The target is gamma-glutamylcyclotransferase from Polycladomyces.

Target sequence: MHRLPFFVYGSLRPGNIHYDRLLKGKTVNETPARVRGFLYTHVSLPWPCLVPGDGEVKGELIHIAPDVYDSVMVALDDWEDYDPRDEAGSLYLRKVVTAITADGREEQAWCYFWNGSERELGERVEDGDWSKRYV

Starting minibinder sequence: MTRDEAVEELLAILDAIRAVVERYAREGSSPVPDAVVDDFEAAFERLRGHLSAEQRRQARLVLRLLKGKSH

A model of the two together, with the target as the first chain:
């Protein structure tokens, strides 16, 4: 069974309340990393929208403890409104990405991408770093 | 009323509700009782097979706002 880490770039990053609620106590490590992509805010809501592209997005690789991996994936899918039985109708999609750690190593990871309309994409987050955004 | 007409009315209500809930989400309040949110979610689950993918995404976004979820 392939148990990839999760790349998180928004409210699930360590130090945020939703990390504490959903991930704290269930991880074996958290490592700074980045992925290729463009990060936007939603046009009218303070939400991060990650889309494919050749930009850079900062976040963390979160390795989940093996004994809770499946339950954590279910909880994260629910939080992101990803339904694996209805991917086309999901708000975010869980996809595999290549994450690059600070030392240049590459790891495969799960990552949640915006699946809504491009018309709902607002301001580009130019440095790809949601930690500088309010809430 | 036909099923198609019921779906069209649901979608019109979703459009009207979305603008209101987006405003309240930006202002940090939730005007809708949990019981109403639960009923709306149950209606979505009952009708989802008759909605397009885009309509299901729209419904999920409205439900997320009604539940007070934030990224």
């Amino acid at each position: 069974m392939h148990r990839l880490p999760f790349f998180v770039y928004g409210s699930l990053r360590p130090g945020n309340i939703h990390y504490d609620r959903l991930l704290k106590g269930k991880t074996v490590n958290e490592t700074p990393a980045r992925v290729r992509g463009f990060l936007y805010t939603h046009v009218s809501l303070p939400w991060p929208c990650l889309v494919p592209g050749d930009g850079e997005v900062k976040g963390e690789l979160i390795h989940i403890a093996p004994d809770v991996y499946d339950s954590v994936m279910v909880a994260l899918d629910d939080w992101e409104d990803y339904d694996p039985r209805d991917e086309a109708g999901s708000l975010y999609l869980r996809k595999v990405v290549t994450a690059i750690t600070a030392d240049g190593r590459e790891e495969q990871a799960w990552c949640y991408f915006w699946n809504g309309s491009e018309r709902e994409l607002g301001e580009r987050v130019e440095d790809g770093d949601w930690s500088k955004r309010y809430v | 009323m036909t099923r198609d007409e019921a779906v069209e009315e649901l979608l019109a209500i979703l459009d009207a509700i979305r603008a209101v809930v987006e405003r309240y989400a930006r202002e940090g309040s939730s005007p809708v009782p949990d019981a109403v949110v639960d009923d709306f979610e149950a209606a979505f689950e009952r009708l989802r097979g008759h909605l397009s993918a885009e309509q299901r995404r729209q419904a999920r976004l409205v439900l997320r706002l009604l539940k007070g979820k934030s990224h």

All structures and effects described here are predictions from a structural model and have not been verified by experiment.

## Mutant 1

The first mutant was p.Arg18Lys/p.Glu22Leu/p.His71Gln. In the binder's first helix, Arg18 formed a salt bridge with target Glu120, while Glu22 hydrogen-bonded to target Ser44 and lay against Leu45. His71, at the end of the binder's tail, rested on target Trp47, Pro48 and Tyr92.

The modelled interaction became stronger, and this mutant became the working design. Lys18 had no steady partner, Leu22 kept the Leu45 contact, and Gln71 lay against target Ser11. Target Glu120 now engaged Arg57 and Gln58 in the binder's third helix, which may have compensated for the lost bridge, although no single replacement could be credited.

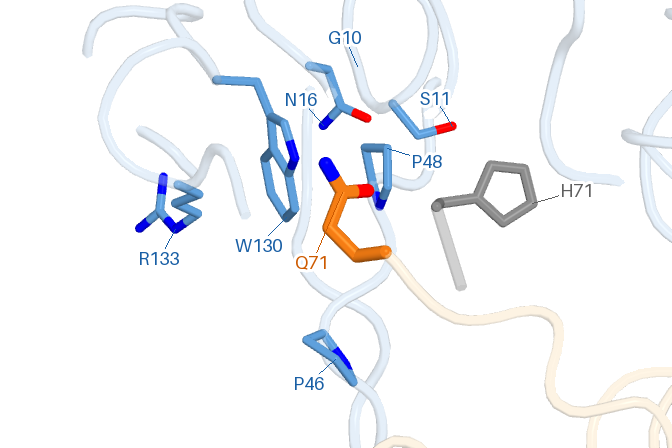
The p.His71Gln site with target Ser11, Pro46 and Pro48, showing the old side chain in gray, the new one in orange and target residues in blue. The close-ups each come from a single predicted structure, whose polar contacts are dashed; the description keeps to bonds found in a majority of the models.

## Mutant 2

The replacement p.Arg56Asn changed a third-helix arginine that lay against target Asp86 and formed a salt bridge with it.

Predicted binding was reduced. Asn56 only grazed target Asp86 and Gly89. Shorter and uncharged, asparagine probably could not make up for the ion pair with this acidic loop.

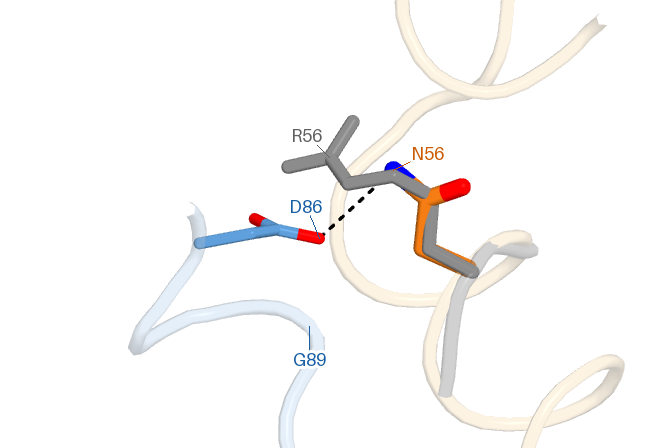
Close-up of p.Arg56Asn with target Asp86 and Gly89.

## Mutant 3

In p.Arg48Phe/p.Arg57Tyr/p.Lys69Tyr, three basic residues became aromatic. Arg48, in the second helix, had paired with target Asp83. Arg57 had touched target Gly89, hydrogen-bonded to the Asn115 backbone and paired with Glu120. Lys69, in the tail, had rested on target Trp79 and paired with Asp78 and Asp81.

This mutant was predicted to bind much more weakly. Phe48 touched target Asp86, Tyr69 kept only Trp79, and Tyr57 spread across Gly89, Leu91, Trp114 and Gly116, hydrogen-bonding to Glu120. Ring packing apparently did not repay the loss of charge complementarity.

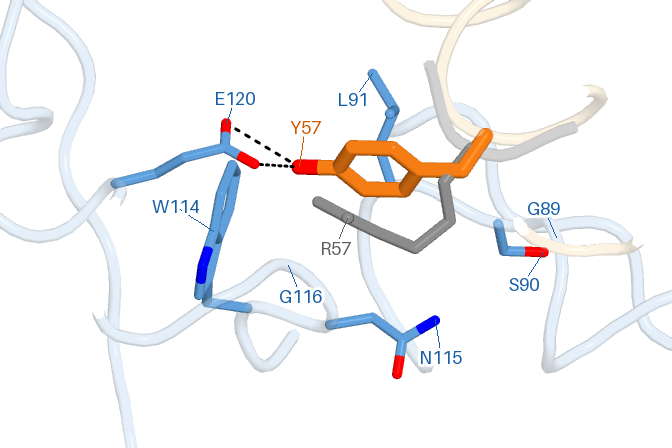
Close-up of p.Arg57Tyr with target Gly89, Leu91, Trp114, Asn115 and Glu120.

## Mutant 4

The replacements p.Ala53Met/p.Arg56Gly/p.Arg64Asn all lay in the third helix. Ala53 had touched target Ala88, and Arg56 had paired with Asp86. Arg64 had lain against target Trp47 and Leu91, hydrogen-bonded to the Trp79 backbone and formed a salt bridge with Asp81.

Predicted binding fell sharply, and the model could not place the binder reliably. Removing both arginines was a plausible cause, though glycine may also have loosened the helix.

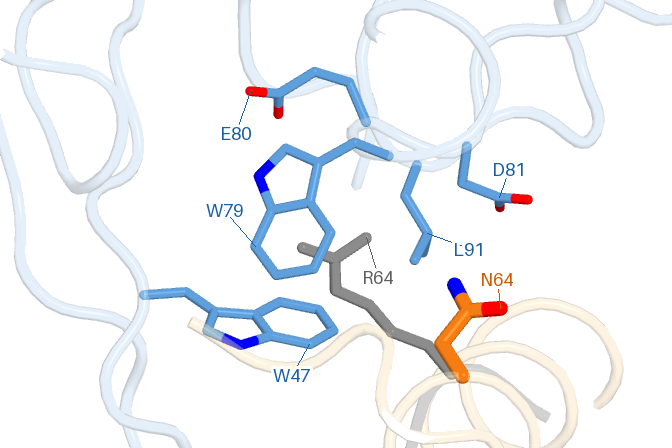
Close-up of p.Arg64Asn with target Trp47, Trp79, Asp81 and Leu91.

## Mutant 5

Next came p.Ala25Tyr/p.Arg57Tyr/p.Arg64Lys. Ala25, in the first helix, had just brushed target Leu45, while Arg57 and Arg64 had paired with target Glu120 and Asp81, respectively.

The combination was predicted to impair binding. Tyr25 reached target Leu45, Pro46 and Trp47, and Lys64 preserved the Asp81 bridge and the bond to the Trp79 backbone. Tyr57 again gave up a salt bridge, and binder Gln58 lost its bond to target Glu120. These losses may have outweighed the extra packing.

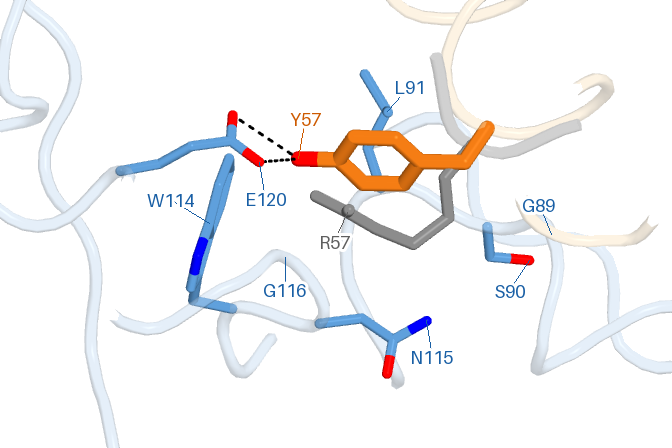
Close-up of p.Arg57Tyr with target Leu91, Trp114, Gly116 and Glu120.

## Mutant 6

The single replacement p.Ile17Leu altered a first-helix residue that had no lasting contact with the target.

Predicted binding improved, and Leu17 was carried into the working design. It had no steady target contact either, and binder Lys69 lost its salt bridge to target Asp78, so the contacts did not explain the gain. Leucine favors helices more than isoleucine does and may have suited the binder's own fold.

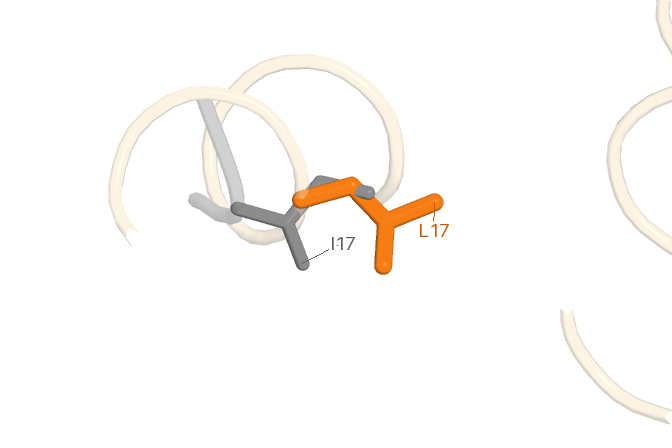
Close-up of p.Ile17Leu, with no target residue near enough to be drawn.

## Mutant 7

The mutant p.Arg56His/p.Arg64Glu/p.Ser70Arg changed the partners of target Asp86 and Asp81, along with tail residue Ser70, which had shared a backbone hydrogen bond with target His18.

The modelled interaction became far weaker, with no dependable binding position. Histidine is mostly neutral, and Glu64 would have faced the like charge of target Asp81. An extra arginine in the tail did not rescue the combination.

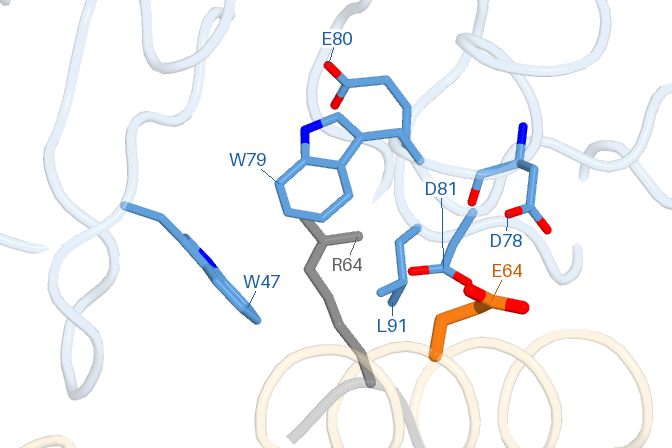
The p.Arg64Glu site, overlaid on the working design's pose, with target Trp47, Trp79 and Asp81.

## Mutant 8

Branched hydrophobic residues entered with p.Ala53Val/p.Arg64Ile/p.Lys69Val. Ala53 had touched target Ala88, while Arg64 and Lys69 had both paired with target Asp81 and donated hydrogen bonds to the backbone of Trp79 and Asp78, respectively.

A large loss of binding was predicted, and the binder's placement became uncertain. Isoleucine and valine side chains offer neither charge nor hydrogen bonds, so this acidic patch was probably left without partners.

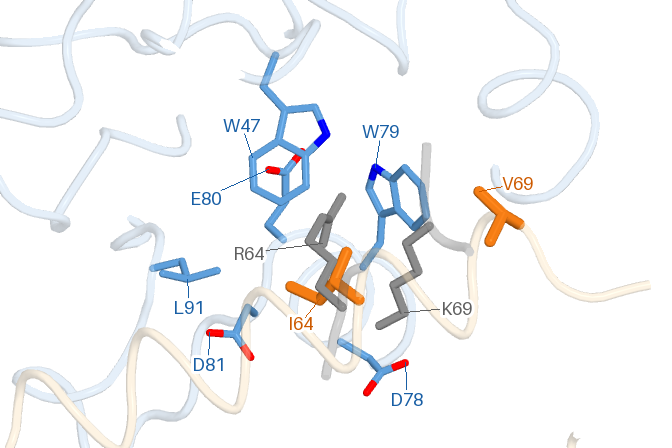
Close-up of p.Arg64Ile/p.Lys69Val with target Trp47, Asp78, Trp79 and Asp81.

## Mutant 9

In p.Arg56Tyr/p.Arg57Glu/p.Gln71Met, the adjacent arginines that paired with target Asp86 and Glu120 were exchanged, as was Gln71, which in the working design rested on target Trp47.

Predicted binding was greatly reduced, and no reliable complex emerged. Tyr56 lacked a positive charge and Glu57 could have repelled target Glu120, while the part played by Met71 remained unknown.

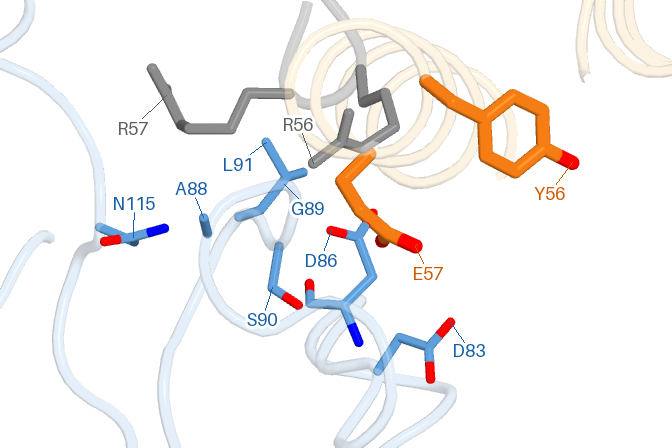
The p.Arg56Tyr/p.Arg57Glu sites, overlaid on the working design's pose, with target Asp86, Gly89 and Asn115.

## Mutant 10

The replacements p.Ala25Met/p.Gln58Asp/p.Arg64Ile affected a slight contact with target Leu45, a hydrogen bond to Glu120, and the Arg64 network with target Trp47, Trp79, Asp81 and Leu91.

The mutant was predicted to bind far more weakly. Met25 settled against target Leu45, but Ile64 merely touched Asp81, and Asp58 put a negative charge beside Glu120. Binder Arg48 and Arg57 also lost their salt bridges. A new bridge from binder Glu54 to target Arg119 was apparently too little compensation.

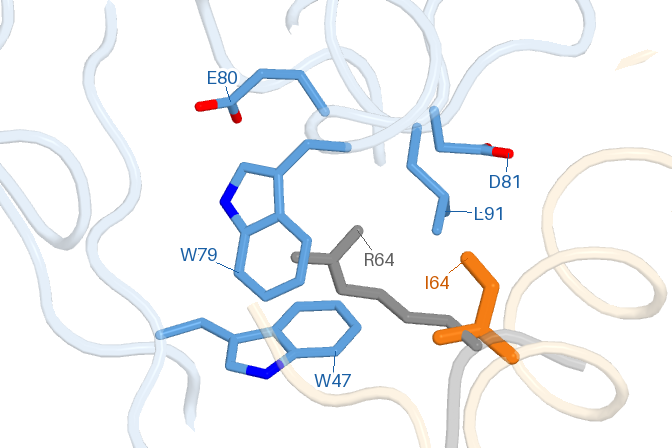
Close-up of p.Arg64Ile with target Trp47, Trp79, Asp81 and Leu91.

## Mutant 11

With p.Ser70Asn, only the tail residue that shared a backbone hydrogen bond with target His18 was changed.

Predicted binding was essentially unchanged, and the working design kept its serine. Asn70 lightly touched target Pro46 and Trp47, and binder Lys69 regained its bridge to target Asp78. Either small polar residue seemed acceptable here.

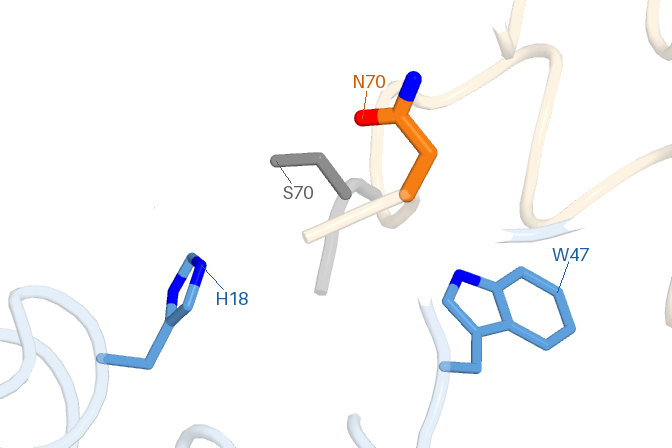
Close-up of p.Ser70Asn with target His18 and Trp47.

## Mutant 12

The mutant p.Arg56Asp/p.Leu65Ile/p.Gln71Met reversed the charge facing target Asp86. It also changed Leu65, a third-helix residue lying against target Leu45 and Trp47, and Gln71, which touched Trp47 too.

These replacements were predicted to impair binding severely, leaving no trustworthy model of the complex. Repulsion between Asp56 and target Asp86 was a likely contributor, although the other two changes could not be cleared.

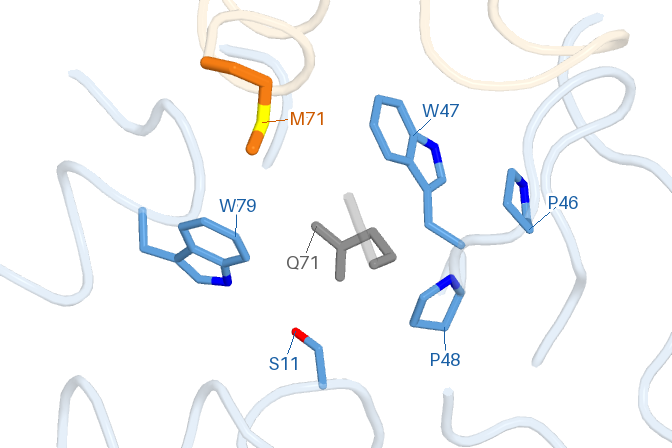
The p.Gln71Met site, overlaid on the working design's pose, with target Ser11, Pro46 and Trp47.

## Mutant 13

The replacement p.Lys69Ile removed the tail lysine that lay on target Trp79, hydrogen-bonded to the Asp78 backbone and paired with Asp81.

The modelled interaction weakened greatly. Ile69 found no steady partner, and farther away binder Arg57 lost target Asn115 and Glu120. Lysine can lay its hydrocarbon stem on a tryptophan while its charged tip reaches an acid, and this dual role probably helped position the whole binder.

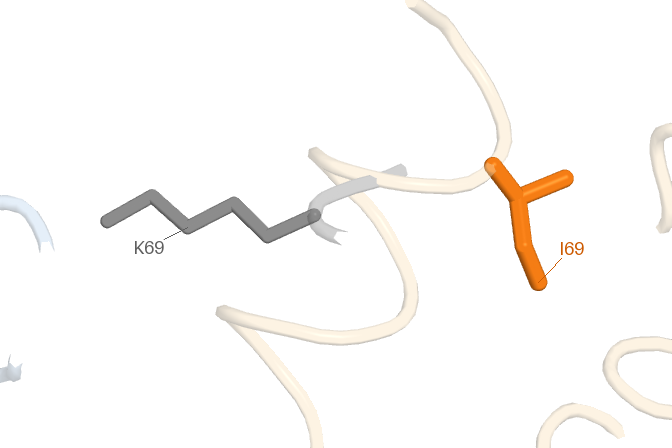
Close-up of p.Lys69Ile, with the earlier binder overlaid on the new pose and no target residue near enough to be drawn.

## Mutant 14

In p.Arg48Lys/p.Leu65Ala/p.Ser70Asn, Arg48 had paired with target Asp83 while lying close to the like charge of target Arg85. Leu65 had rested on target Leu45 and Trp47, and Ser70 had bonded to His18.

This mutant was predicted to bind more tightly and became the working design. Lys48 scarcely reached target Asp83, Ala65 kept Trp47, and Asn70 lay against Pro46. New hydrogen bonds involving backbone atoms joined binder Lys69 to target Trp47 and Trp79, and binder Gln71 to target Pro46. The smaller Ala65 may have let the tail settle closer. Asn70 alone had made no difference, but the contributions within this combination were not separated.

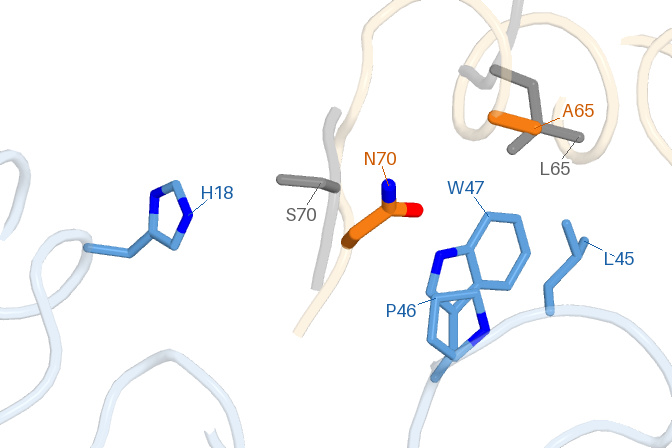
Close-up of p.Leu65Ala/p.Ser70Asn with target His18, Leu45, Pro46 and Trp47.

## Mutant 15

The replacements p.Ala25Gly/p.Arg57Tyr/p.Arg60Met involved Ala25, which skimmed the target's Ser44–Pro46 loop, and Arg57, which lay along target Gly89–Leu91 and paired with Glu120. Arg60, in the third helix, bridged both target Asp83 and Asp86 and hydrogen-bonded to the Gly89 backbone.

Predicted binding dropped steeply, and the model gave no convincing placement. Methionine retains much of arginine's length but none of its charge, so with Tyr57 it probably left several target acids less well matched.

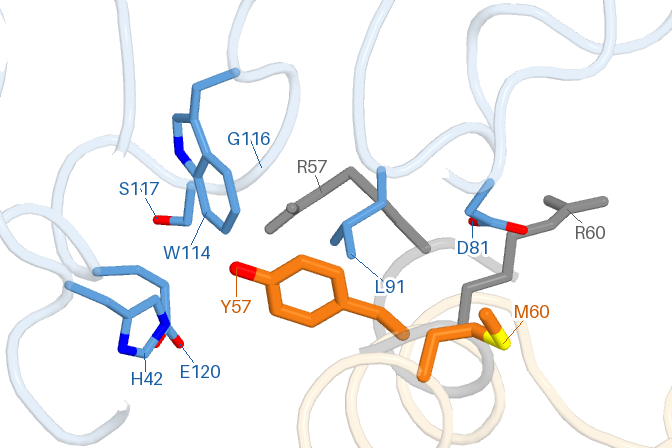
Close-up of p.Arg57Tyr/p.Arg60Met with target Asp81, Leu91, Trp114 and Glu120.

## Mutant 16

The mutant p.Ala65Ser/p.Lys69Asn/p.Gln71Tyr altered the binder's C-terminal end. Ala65 had touched target Trp47, Lys69 had engaged Trp47, Asp78, Trp79 and Asp81, and Gln71 had contacted Ser11 and Pro46.

It was predicted to bind more weakly. Ser65 made only glancing contacts, Asn69 kept just target Trp79, and Tyr71 lay against Pro46 and Tyr134. Binder Arg60 also lost its bridge to target Asp83. Losing the lysine's charge and hydrogen bonds was a likely cause, although the decline was milder than with Ile69.

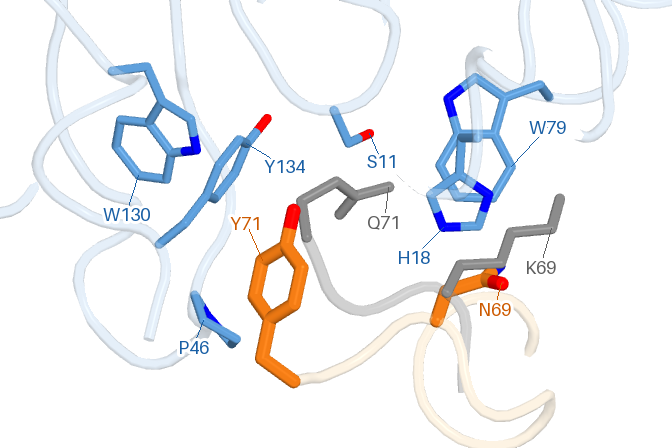
The p.Lys69Asn/p.Gln71Tyr sites with target Pro46, Trp79 and Tyr134, the earlier binder overlaid on the new pose.

## Mutant 17

In p.Arg56Lys/p.Arg64Glu/p.Lys69Met, the partner of target Asp86 stayed basic, while both partners of target Asp81 lost their positive charge.

The modelled interaction was much weaker, and the binder had no reliable position. Methionine could imitate the stem of Lys69 but not its tip, and Glu64 probably turned attraction to target Asp81 into repulsion.

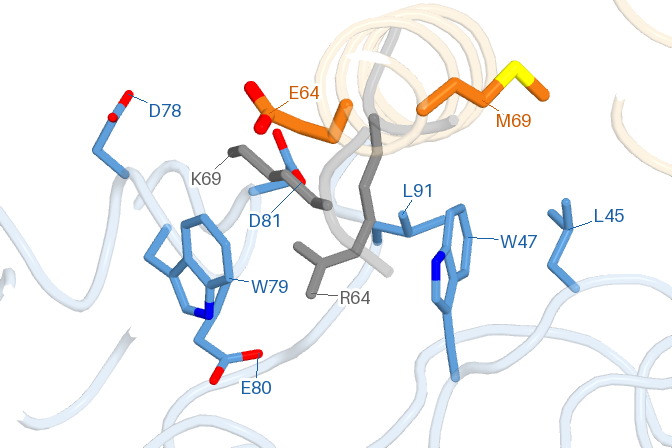
The p.Arg64Glu/p.Lys69Met sites, overlaid on the working design's pose, with target Trp47, Asp78, Trp79 and Asp81.

## Mutant 18

The replacements p.Arg56Ala/p.Arg57Leu/p.Gln71Glu removed the arginines paired with target Asp86 and Glu120, and put an acid where Gln71 had touched target Ser11 and Pro46.

Binding was predicted to suffer badly, with the arrangement of the complex left uncertain. Alanine and leucine both suit a helix, which suggested that lost salt bridges, perhaps with the added negative charge, mattered more than folding.

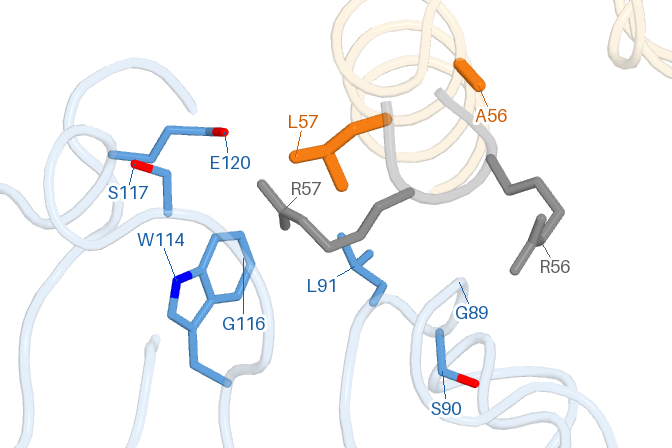
Close-up of p.Arg56Ala/p.Arg57Leu with target Gly89, Leu91, Trp114 and Glu120.

## Mutant 19

The mutant p.Arg56Lys/p.Arg60Thr/p.Leu61Tyr changed one face of the third helix. Arg56 had paired with target Asp86, Arg60 with Asp83 and Asp86, and Leu61 had nestled against target Leu45, Trp47 and Leu91.

Predicted binding was sharply reduced. Lys56 preserved its salt bridge, and Tyr61 kept the hydrophobic contacts while adding target His42. Thr60, however, only touched target Asp81 and Leu91, and binder Arg57 lost Glu120. The missing Arg60 bridges were a plausible cause, though the bulkier Tyr61 may also have shifted the helix.

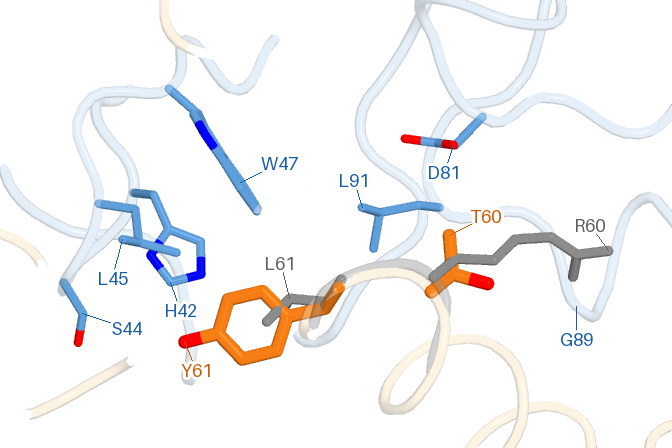
Close-up of p.Arg60Thr/p.Leu61Tyr with target His42, Leu45, Trp47, Asp81 and Leu91.

## What the predictions favor

The best design overall was mutant 14, which carried p.Ile17Leu/p.Arg18Lys/p.Glu22Leu/p.Arg48Lys/p.Leu65Ala/p.Ser70Asn/p.His71Gln. It was predicted to bind far more tightly than the starting design, with a confidently modelled interface.

Final sequence: MTRDEAVEELLAILDALKAVVLRYAREGSSPVPDAVVDDFEAAFERLKGHLSAEQRRQARLVLRALKGKNQ

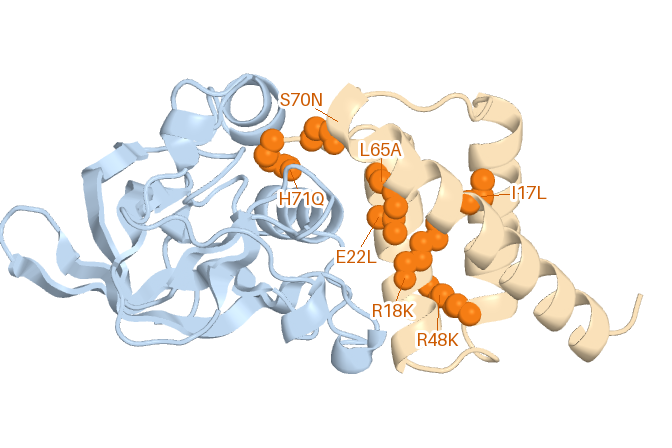
The whole final complex, with the target in pale blue, the binder in pale orange and the side chains that differ from the start as orange spheres.

The predictions favored long, positively charged side chains along the binder's third helix and tail: Arg56 facing target Asp86, Arg57 facing Glu120, Arg60 between Asp83 and Asp86, and Arg64 and Lys69 at Asp81 and Trp79. Single replacements supported this directly at positions 56 and 69, whereas the evidence for the others came from combinations. Lysine could keep the salt bridge at 56 or 64, but appeared there only in mutants with reduced predicted binding.

Among these charges, the favored design had hydrophobic Leu61 against target Leu45, Trp47 and Leu91, small alanines at 53 and 65, and neutral Gln58 hydrogen-bonding to target Glu120. Its tail lay close enough to bond with target Pro46 and Trp47 through the backbone, with position 70 accepting serine or asparagine. Away from the interface, leucine was preferred to isoleucine at 17.

The changes to avoid, according to the predictions, were acidic residues facing the target's acids, and neutral, aliphatic or aromatic substitutes for the five central basic residues, even where they added packing.